The target is a pyrin domain-containing protein from Cyprinoidei.

Target sequence: MAFVSEHLLAALDDLDTDKLKRFKWHLKNHYCVSSAALEKADAPDTVDLMRKRFGPEEAVKIMVEILRKMNQNHVAEQLEDKHKQGQAECSTTDPAPDGAESKPIEGKLSVQRNTNII

Starting antibody Fv, with VH and VL each numbered sequentially: VH: EVQLVESGGGVVQPGRSLRLSCAASGFTFSKFQMHWVRQAPGKGLEWVAVISKKGNLKYYADSVKGRFTISRDNSKSTLYLQMNNLRAEDTAVYYCARRLQDYGGDYIILGDPLDYWGQGTLVTVSS VL: QSVLTQPPSVSAAPGQKVTISCSGSSSNIGSMFVSWYQQLPGTAPKLLIYDDDERASGIPDRFSGSKSGTSATLGITGLQTGDEADYYCGTEDESSRSKVFGGGTKLTVL

The predicted pose of the binder on its target:
């Protein structure tokens, strides 16, 4: 079972204080997250801001992008792998819907919700 | 400065097709996720479709899936909406709208504000 | 039928304050940022508020946004006759992976 916010938090908890500061710098300067909110944000606050801004699926993709730009590739791979596992489990239990299905991409709600792609 | 100008609206019969265009100017079009939003006469706003800045990702409202196709040509700074099998309930003013700029990769952020809107083009579907 | 519920209309006298509510669920307002739009008669919508409570460029500080739980609120103080418009909330709905708007609220300044 996938808890996106827990996976995001686990990834940021692997960063020391300096790396978390650099991660927040990327959010501010490349992803338009509010500077005022980020200045005071710890790791849980940063996860909450990312989920609010991007939604759960895009928040994972963006965190992976930033971690790789920071050469935190092991953390990025762990996050990516945990997210894919969660999507696979939800995919198999997510049958033809009452009108909210998706299929275009592997995985879950965000990939599956890309069903808006025709 | 920033301008979005929709065109291609008109009166059509049910079952027909229509293609809308939105000409963008005053900003670097290829850096922006773009949306179509419609408003039936006397009614509220209804989101229709979104396309990522490179054009690789597209989402649609359930009411238009399988009938409408959003596309873009970044070399011409133009957004398109191909509307097939039109129905009376598709009658609306269609707005082209821009998401607040970001600098990240090619993805879709549905929750972000639409900071510039065109003046719209009217599509009337009636027999 | 709108995913986000707004009152159909509100009214108040010039100089007064009004609030416009927007009710949703944990899959939208409860977890995502909310924006507010003003639509003057015969015009395209205009962004007022984004990120729950941030004013867009050029919007006077008598417009404000707030959020509590699954409900968002637009506040307008010092009402002017030029504020007569339709007001819409907007956000993402995670469960349908859609951008959604409220049904709109007509503000009348009496």

All structures and binding effects here are computed predictions, not experimental measurements.

Relative to the starting design, our first baseline, VH I109->V is predicted to bind about the same. This CDR-H3 isoleucine rests against target F54 and E58. The shorter valine reaches only F54, suggesting that the contact with E58 is dispensable.

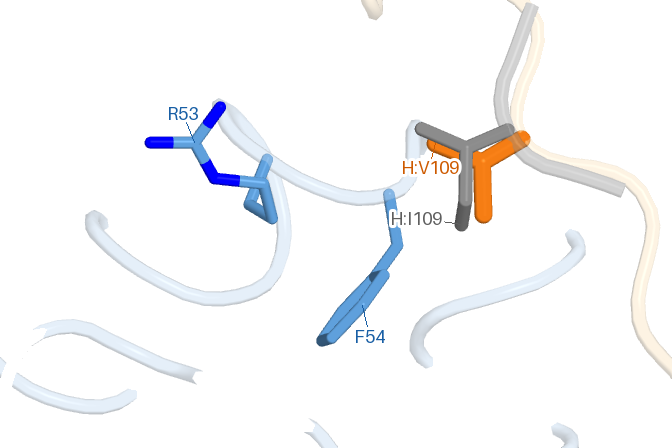
VH I109->V near target R53 and F54, with the old side chain gray, the new one orange and target residues blue. Each close-up shows one of several predicted models, with close polar atoms joined by dashes; the text counts only contacts that most of the models share.

Binding-wise, the VH K58->T variant is predicted to be unchanged. Neither lysine nor threonine makes lasting contact with the target from this CDR-H2 position, so the lost charge has no partner to miss.

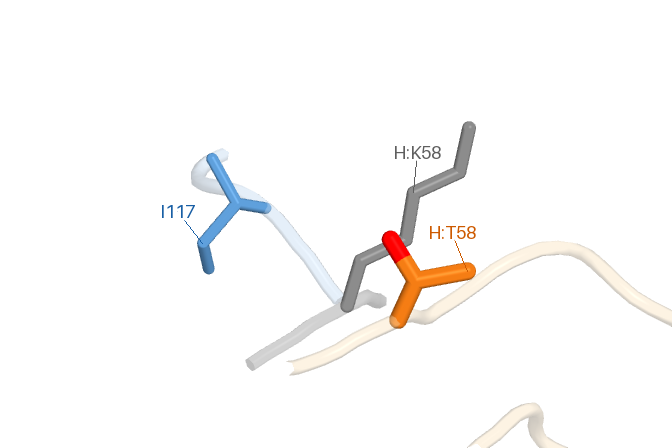
VH K58->T, shown with target I117.

Bottom line on VL S95->R: predicted binding is unaffected. The serine in CDR-L3 has no stable target contact, and arginine, for all its reach, finds none either.

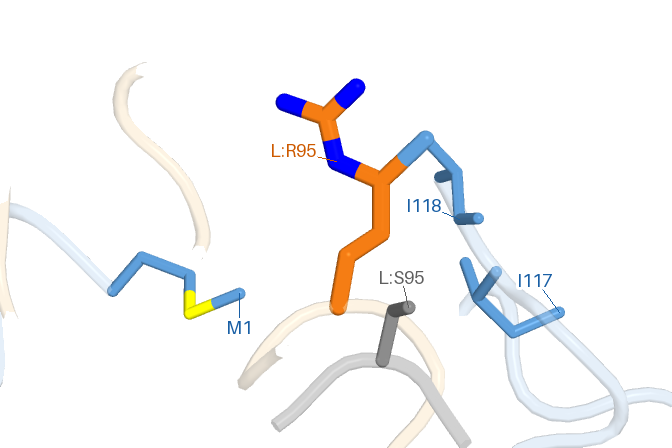
VL S95->R, shown with target M1, I117 and I118.

The predicted effect of VL R97->I on binding is a reduction. The CDR-L3 arginine only grazes target E57, and with isoleucine the complex cannot be placed reliably. A branched, greasy side chain may suit this loop poorly, but so faint a contact does not explain the loss.

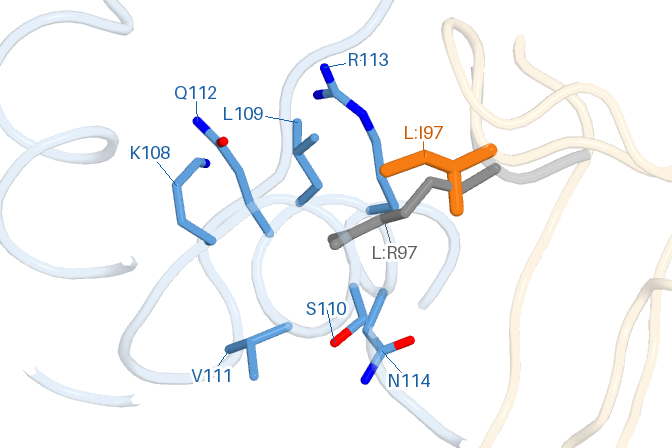
VL R97->I laid onto the baseline pose, with target residues K108 through N114.

The short version for VH Y107->F together with VL R97->Q: no change expected. In CDR-H3, the tyrosine lies against target Y31 and I62; phenylalanine keeps both and also meets K61 and E65. Glutamine brushes E57 as arginine did. Unless the swaps offset each other, neither the hydroxyl nor the positive charge is essential here.

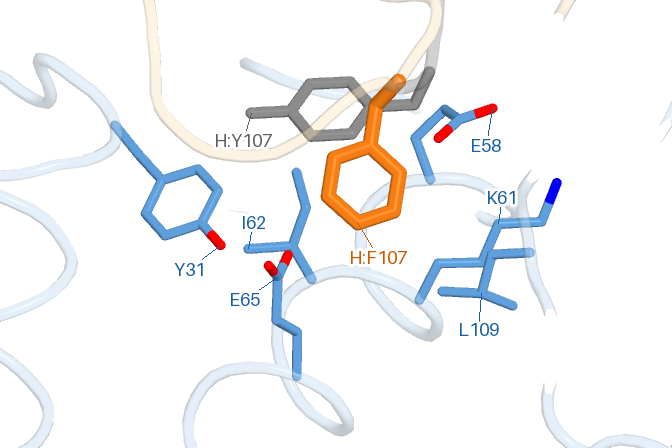
VH Y107->F among target Y31, E58, K61, I62 and E65.

From what the model says, VH Y59->Q likely has no effect on binding. Glutamine gives up the tyrosine's glancing contact with target E58, so this CDR-H2 position appears peripheral.

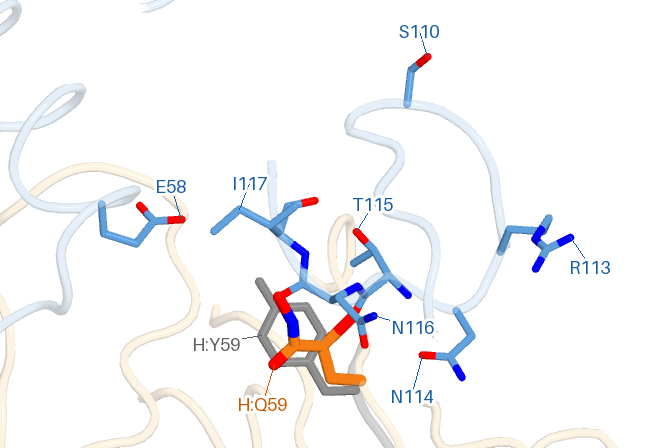
VH Y59->Q, shown with target E58 and residues R113 through I117.

Relative to the baseline, VH Y103->I is predicted to bind better. The CDR-H3 tyrosine contacts target C32, whereas isoleucine, in a shifted pose, nestles against both Y31 and C32. A compact hydrophobic side chain seems to fit this target loop better than a long aromatic one. This variant becomes the baseline.

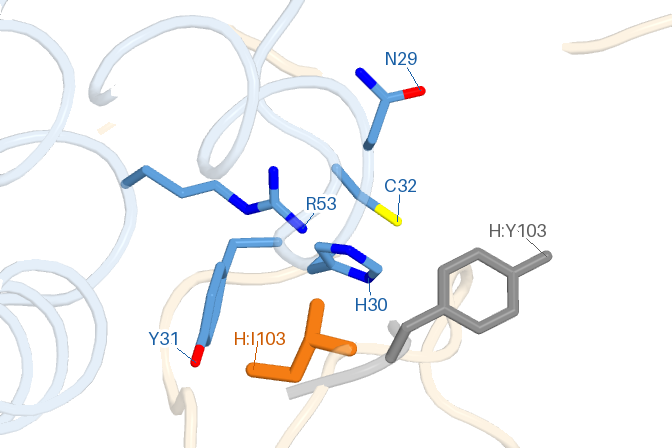
VH Y103->I near target H30, Y31, C32 and R53.

Binding-wise, the VH D102->S variant is expected to be unchanged. Both residues merely skim target C32 from CDR-H3, and the aspartate has no salt bridge to lose.

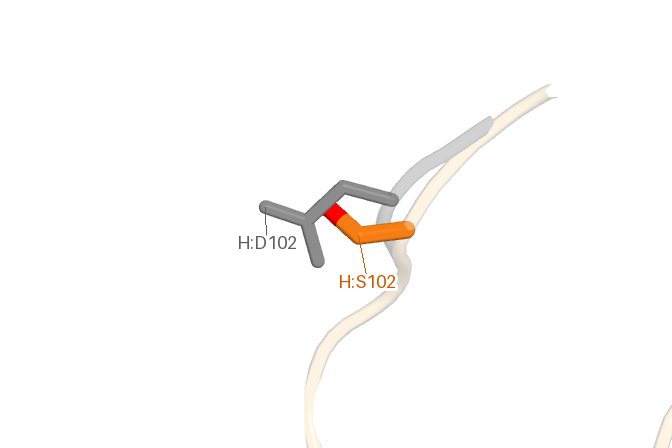
VH D102->S, with no target residue close enough to draw.

Bottom line on VL E92->R: improved predicted binding. The CDR-L3 glutamate hardly reaches target F54, but arginine hydrogen-bonds to its backbone. Arginine is a long hydrogen-bond donor, well suited to a backbone carbonyl that glutamate would repel. The new bond plausibly outweighs the salt bridge between VL E94 and target R51, which is lost as the pose shifts. The swap is carried forward.

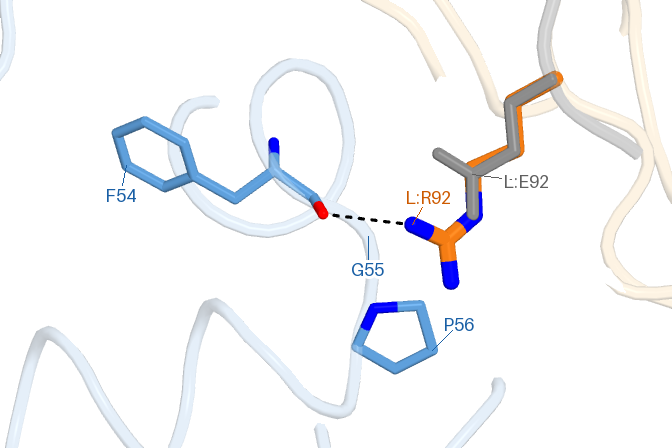
VL E92->R beside target F54, G55 and P56.

The predicted effect of VL M32->D on binding is a large reduction. The CDR-L1 methionine lies against target K52 and G55. The variant yields no dependable pose, so its contacts cannot be read. Although a nearby lysine might seem to invite an acid, this spot probably needs nonpolar bulk, which aspartate lacks.

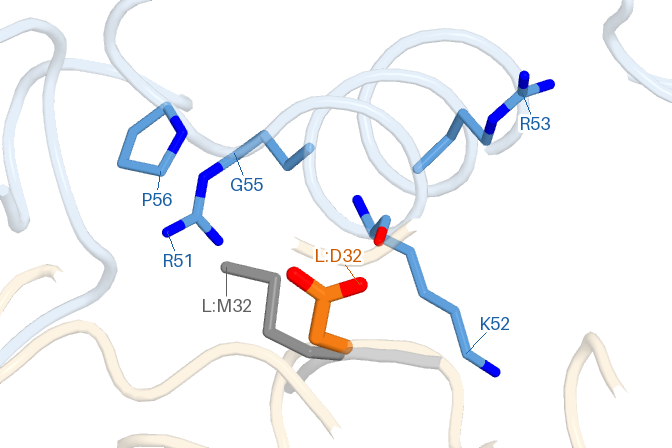
VL M32->D laid onto the baseline pose, with target R51, K52, R53, G55 and P56.

The short version for VL R97->H: no change expected. A faint contact with target E57 gives way to an equally faint one with I118. Since histidine and glutamine appear tolerated while isoleucine does not, polarity may matter more than charge here.

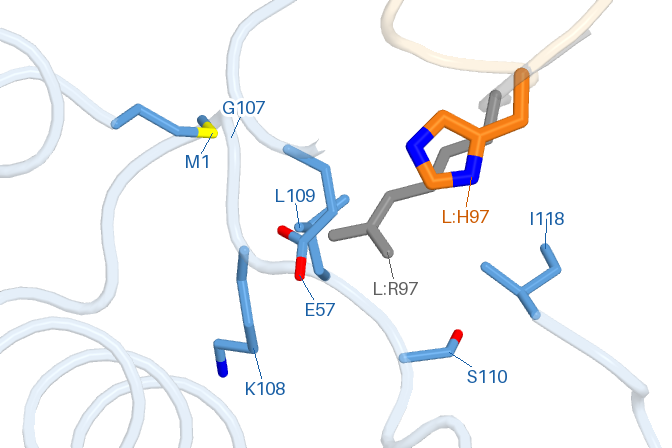
VL R97->H, shown with target M1, E57 and I118.

From what the model says, VH G104->D likely enhances binding. The CDR-H3 glycine offers only a backbone-to-backbone hydrogen bond with target H30. Aspartate keeps it, adds another hydrogen bond to H30, leans on H30 and Y31, and forms a salt bridge with K69. A short acid seems well matched to this histidine and lysine. The swap joins the baseline.

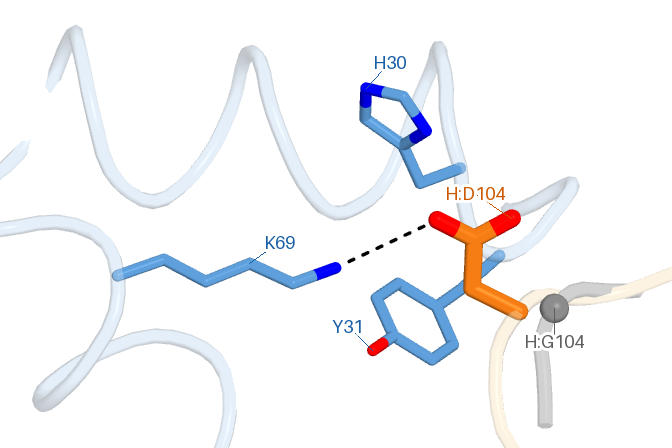
VH G104->D with target H30, Y31 and K69.

Relative to the baseline, VH D104->G combined with VL S95->N is predicted to bind worse. Glycine retains only the backbone bond to target H30 and loses the K69 salt bridge, while VL position 95 still has no lasting contact. The reversion is the likelier cause, since the previous variant tested that position alone.

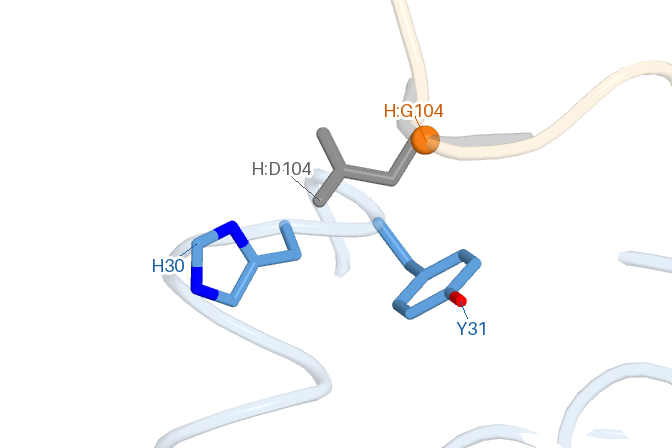
VH D104->G beside target H30 and Y31.

Binding-wise, the VH Y107->D variant is predicted to be severely impaired. In the current baseline, the tyrosine lies along target K61 and I62 and hydrogen-bonds to E65. Aspartate loses these contacts and puts a negative charge beside E65. Phenylalanine appeared acceptable earlier, so the lost ring and the repulsion are the likely causes. The shifted pose also rearranges VL: D51 gains a salt bridge with target R53, D52 loses one with target K52, and VL K67 moves away from the like charge of K52.

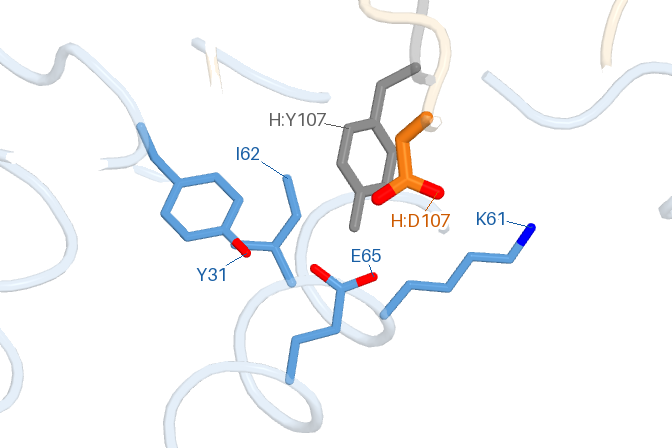
VH Y107->D among target Y31, K61, I62 and E65.

Bottom line on VL M32->Y together with VL F33->Y: improved predicted binding. In CDR-L1, Y32 keeps methionine's contact with target K52 but not G55, and Y33 lies against K52 and R53 as phenylalanine did. The pose shifts, and VL D51 gains a salt bridge with R53. Aromatic rings sit well along lysine and arginine side chains, which may help, but neither swap can be credited alone. Both are carried forward.

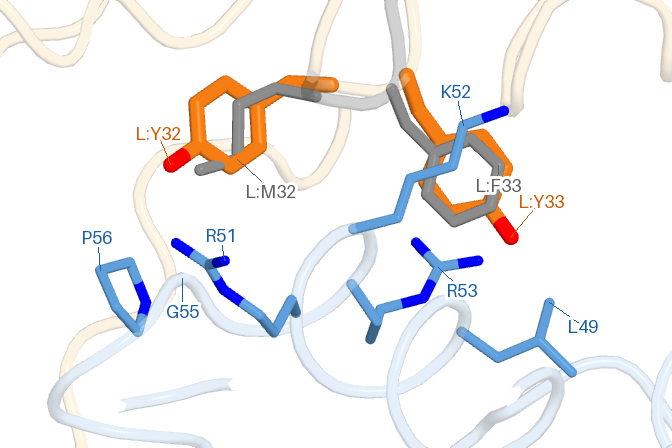
VL M32->Y and F33->Y near target R51, K52, R53 and G55.

The predicted effect of VL S31->D on binding is neutral. Serine and aspartate both just brush target K52 from CDR-L1, and the added charge forms no salt bridge.

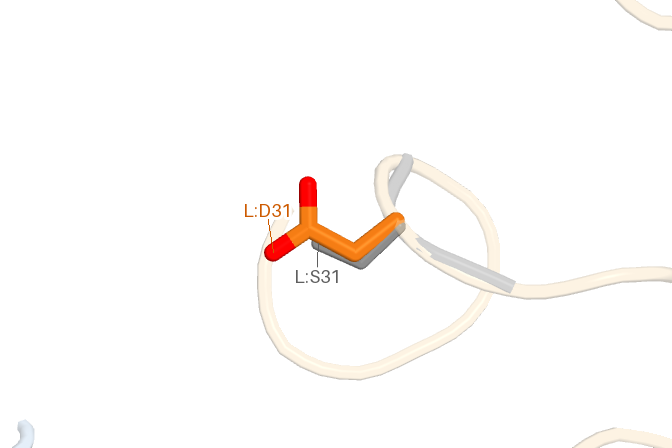
VL S31->D, with no target residue close enough to draw.

The best design therefore carries VH Y103->I and G104->D, plus VL M32->Y, F33->Y and E92->R. It is predicted to bind far better than the start, and its interface is modelled with confidence.

Final design: VH: EVQLVESGGGVVQPGRSLRLSCAASGFTFSKFQMHWVRQAPGKGLEWVAVISKKGNLKYYADSVKGRFTISRDNSKSTLYLQMNNLRAEDTAVYYCARRLQDIDGDYIILGDPLDYWGQGTLVTVSS VL: QSVLTQPPSVSAAPGQKVTISCSGSSSNIGSYYVSWYQQLPGTAPKLLIYDDDERASGIPDRFSGSKSGTSATLGITGLQTGDEADYYCGTRDESSRSKVFGGGTKLTVL

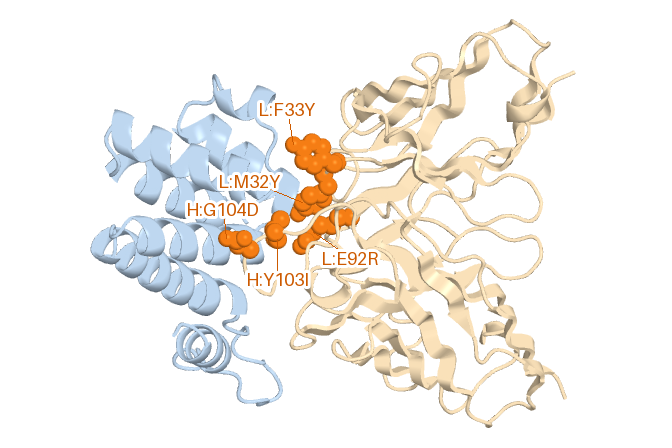
The final complex, with the target pale blue, the binder pale orange and the side chains that differ from the start as orange spheres.

The predictions favor a binder that grips one side of this site with CDR-H3: a compact hydrophobic residue at VH 103 for target Y31 and C32, an aspartate at VH 104 for H30 and K69, and an aromatic ring at VH 107 along K61, I62 and E65. At VH 109, either isoleucine or valine covers F54.

Around target K52 and R53, they favor bulky, uncharged side chains at VL 32 and 33, with paired tyrosines the best combination tried. Salt bridges surround these, from VL D52 to K52 and from VL D51 and VH D112 to R53, though those acids were never swapped. Arginine at VL 92 adds a hydrogen bond to the F54 backbone.

The predictions argue against aspartate at VH 107 or VL 32, glycine at VH 104 and isoleucine at VL 97. Swaps at VH 58, 59 and 102 and VL 31 and 95 show no predicted gain, so an added charge seems to help only where it reaches a partner without displacing useful packing.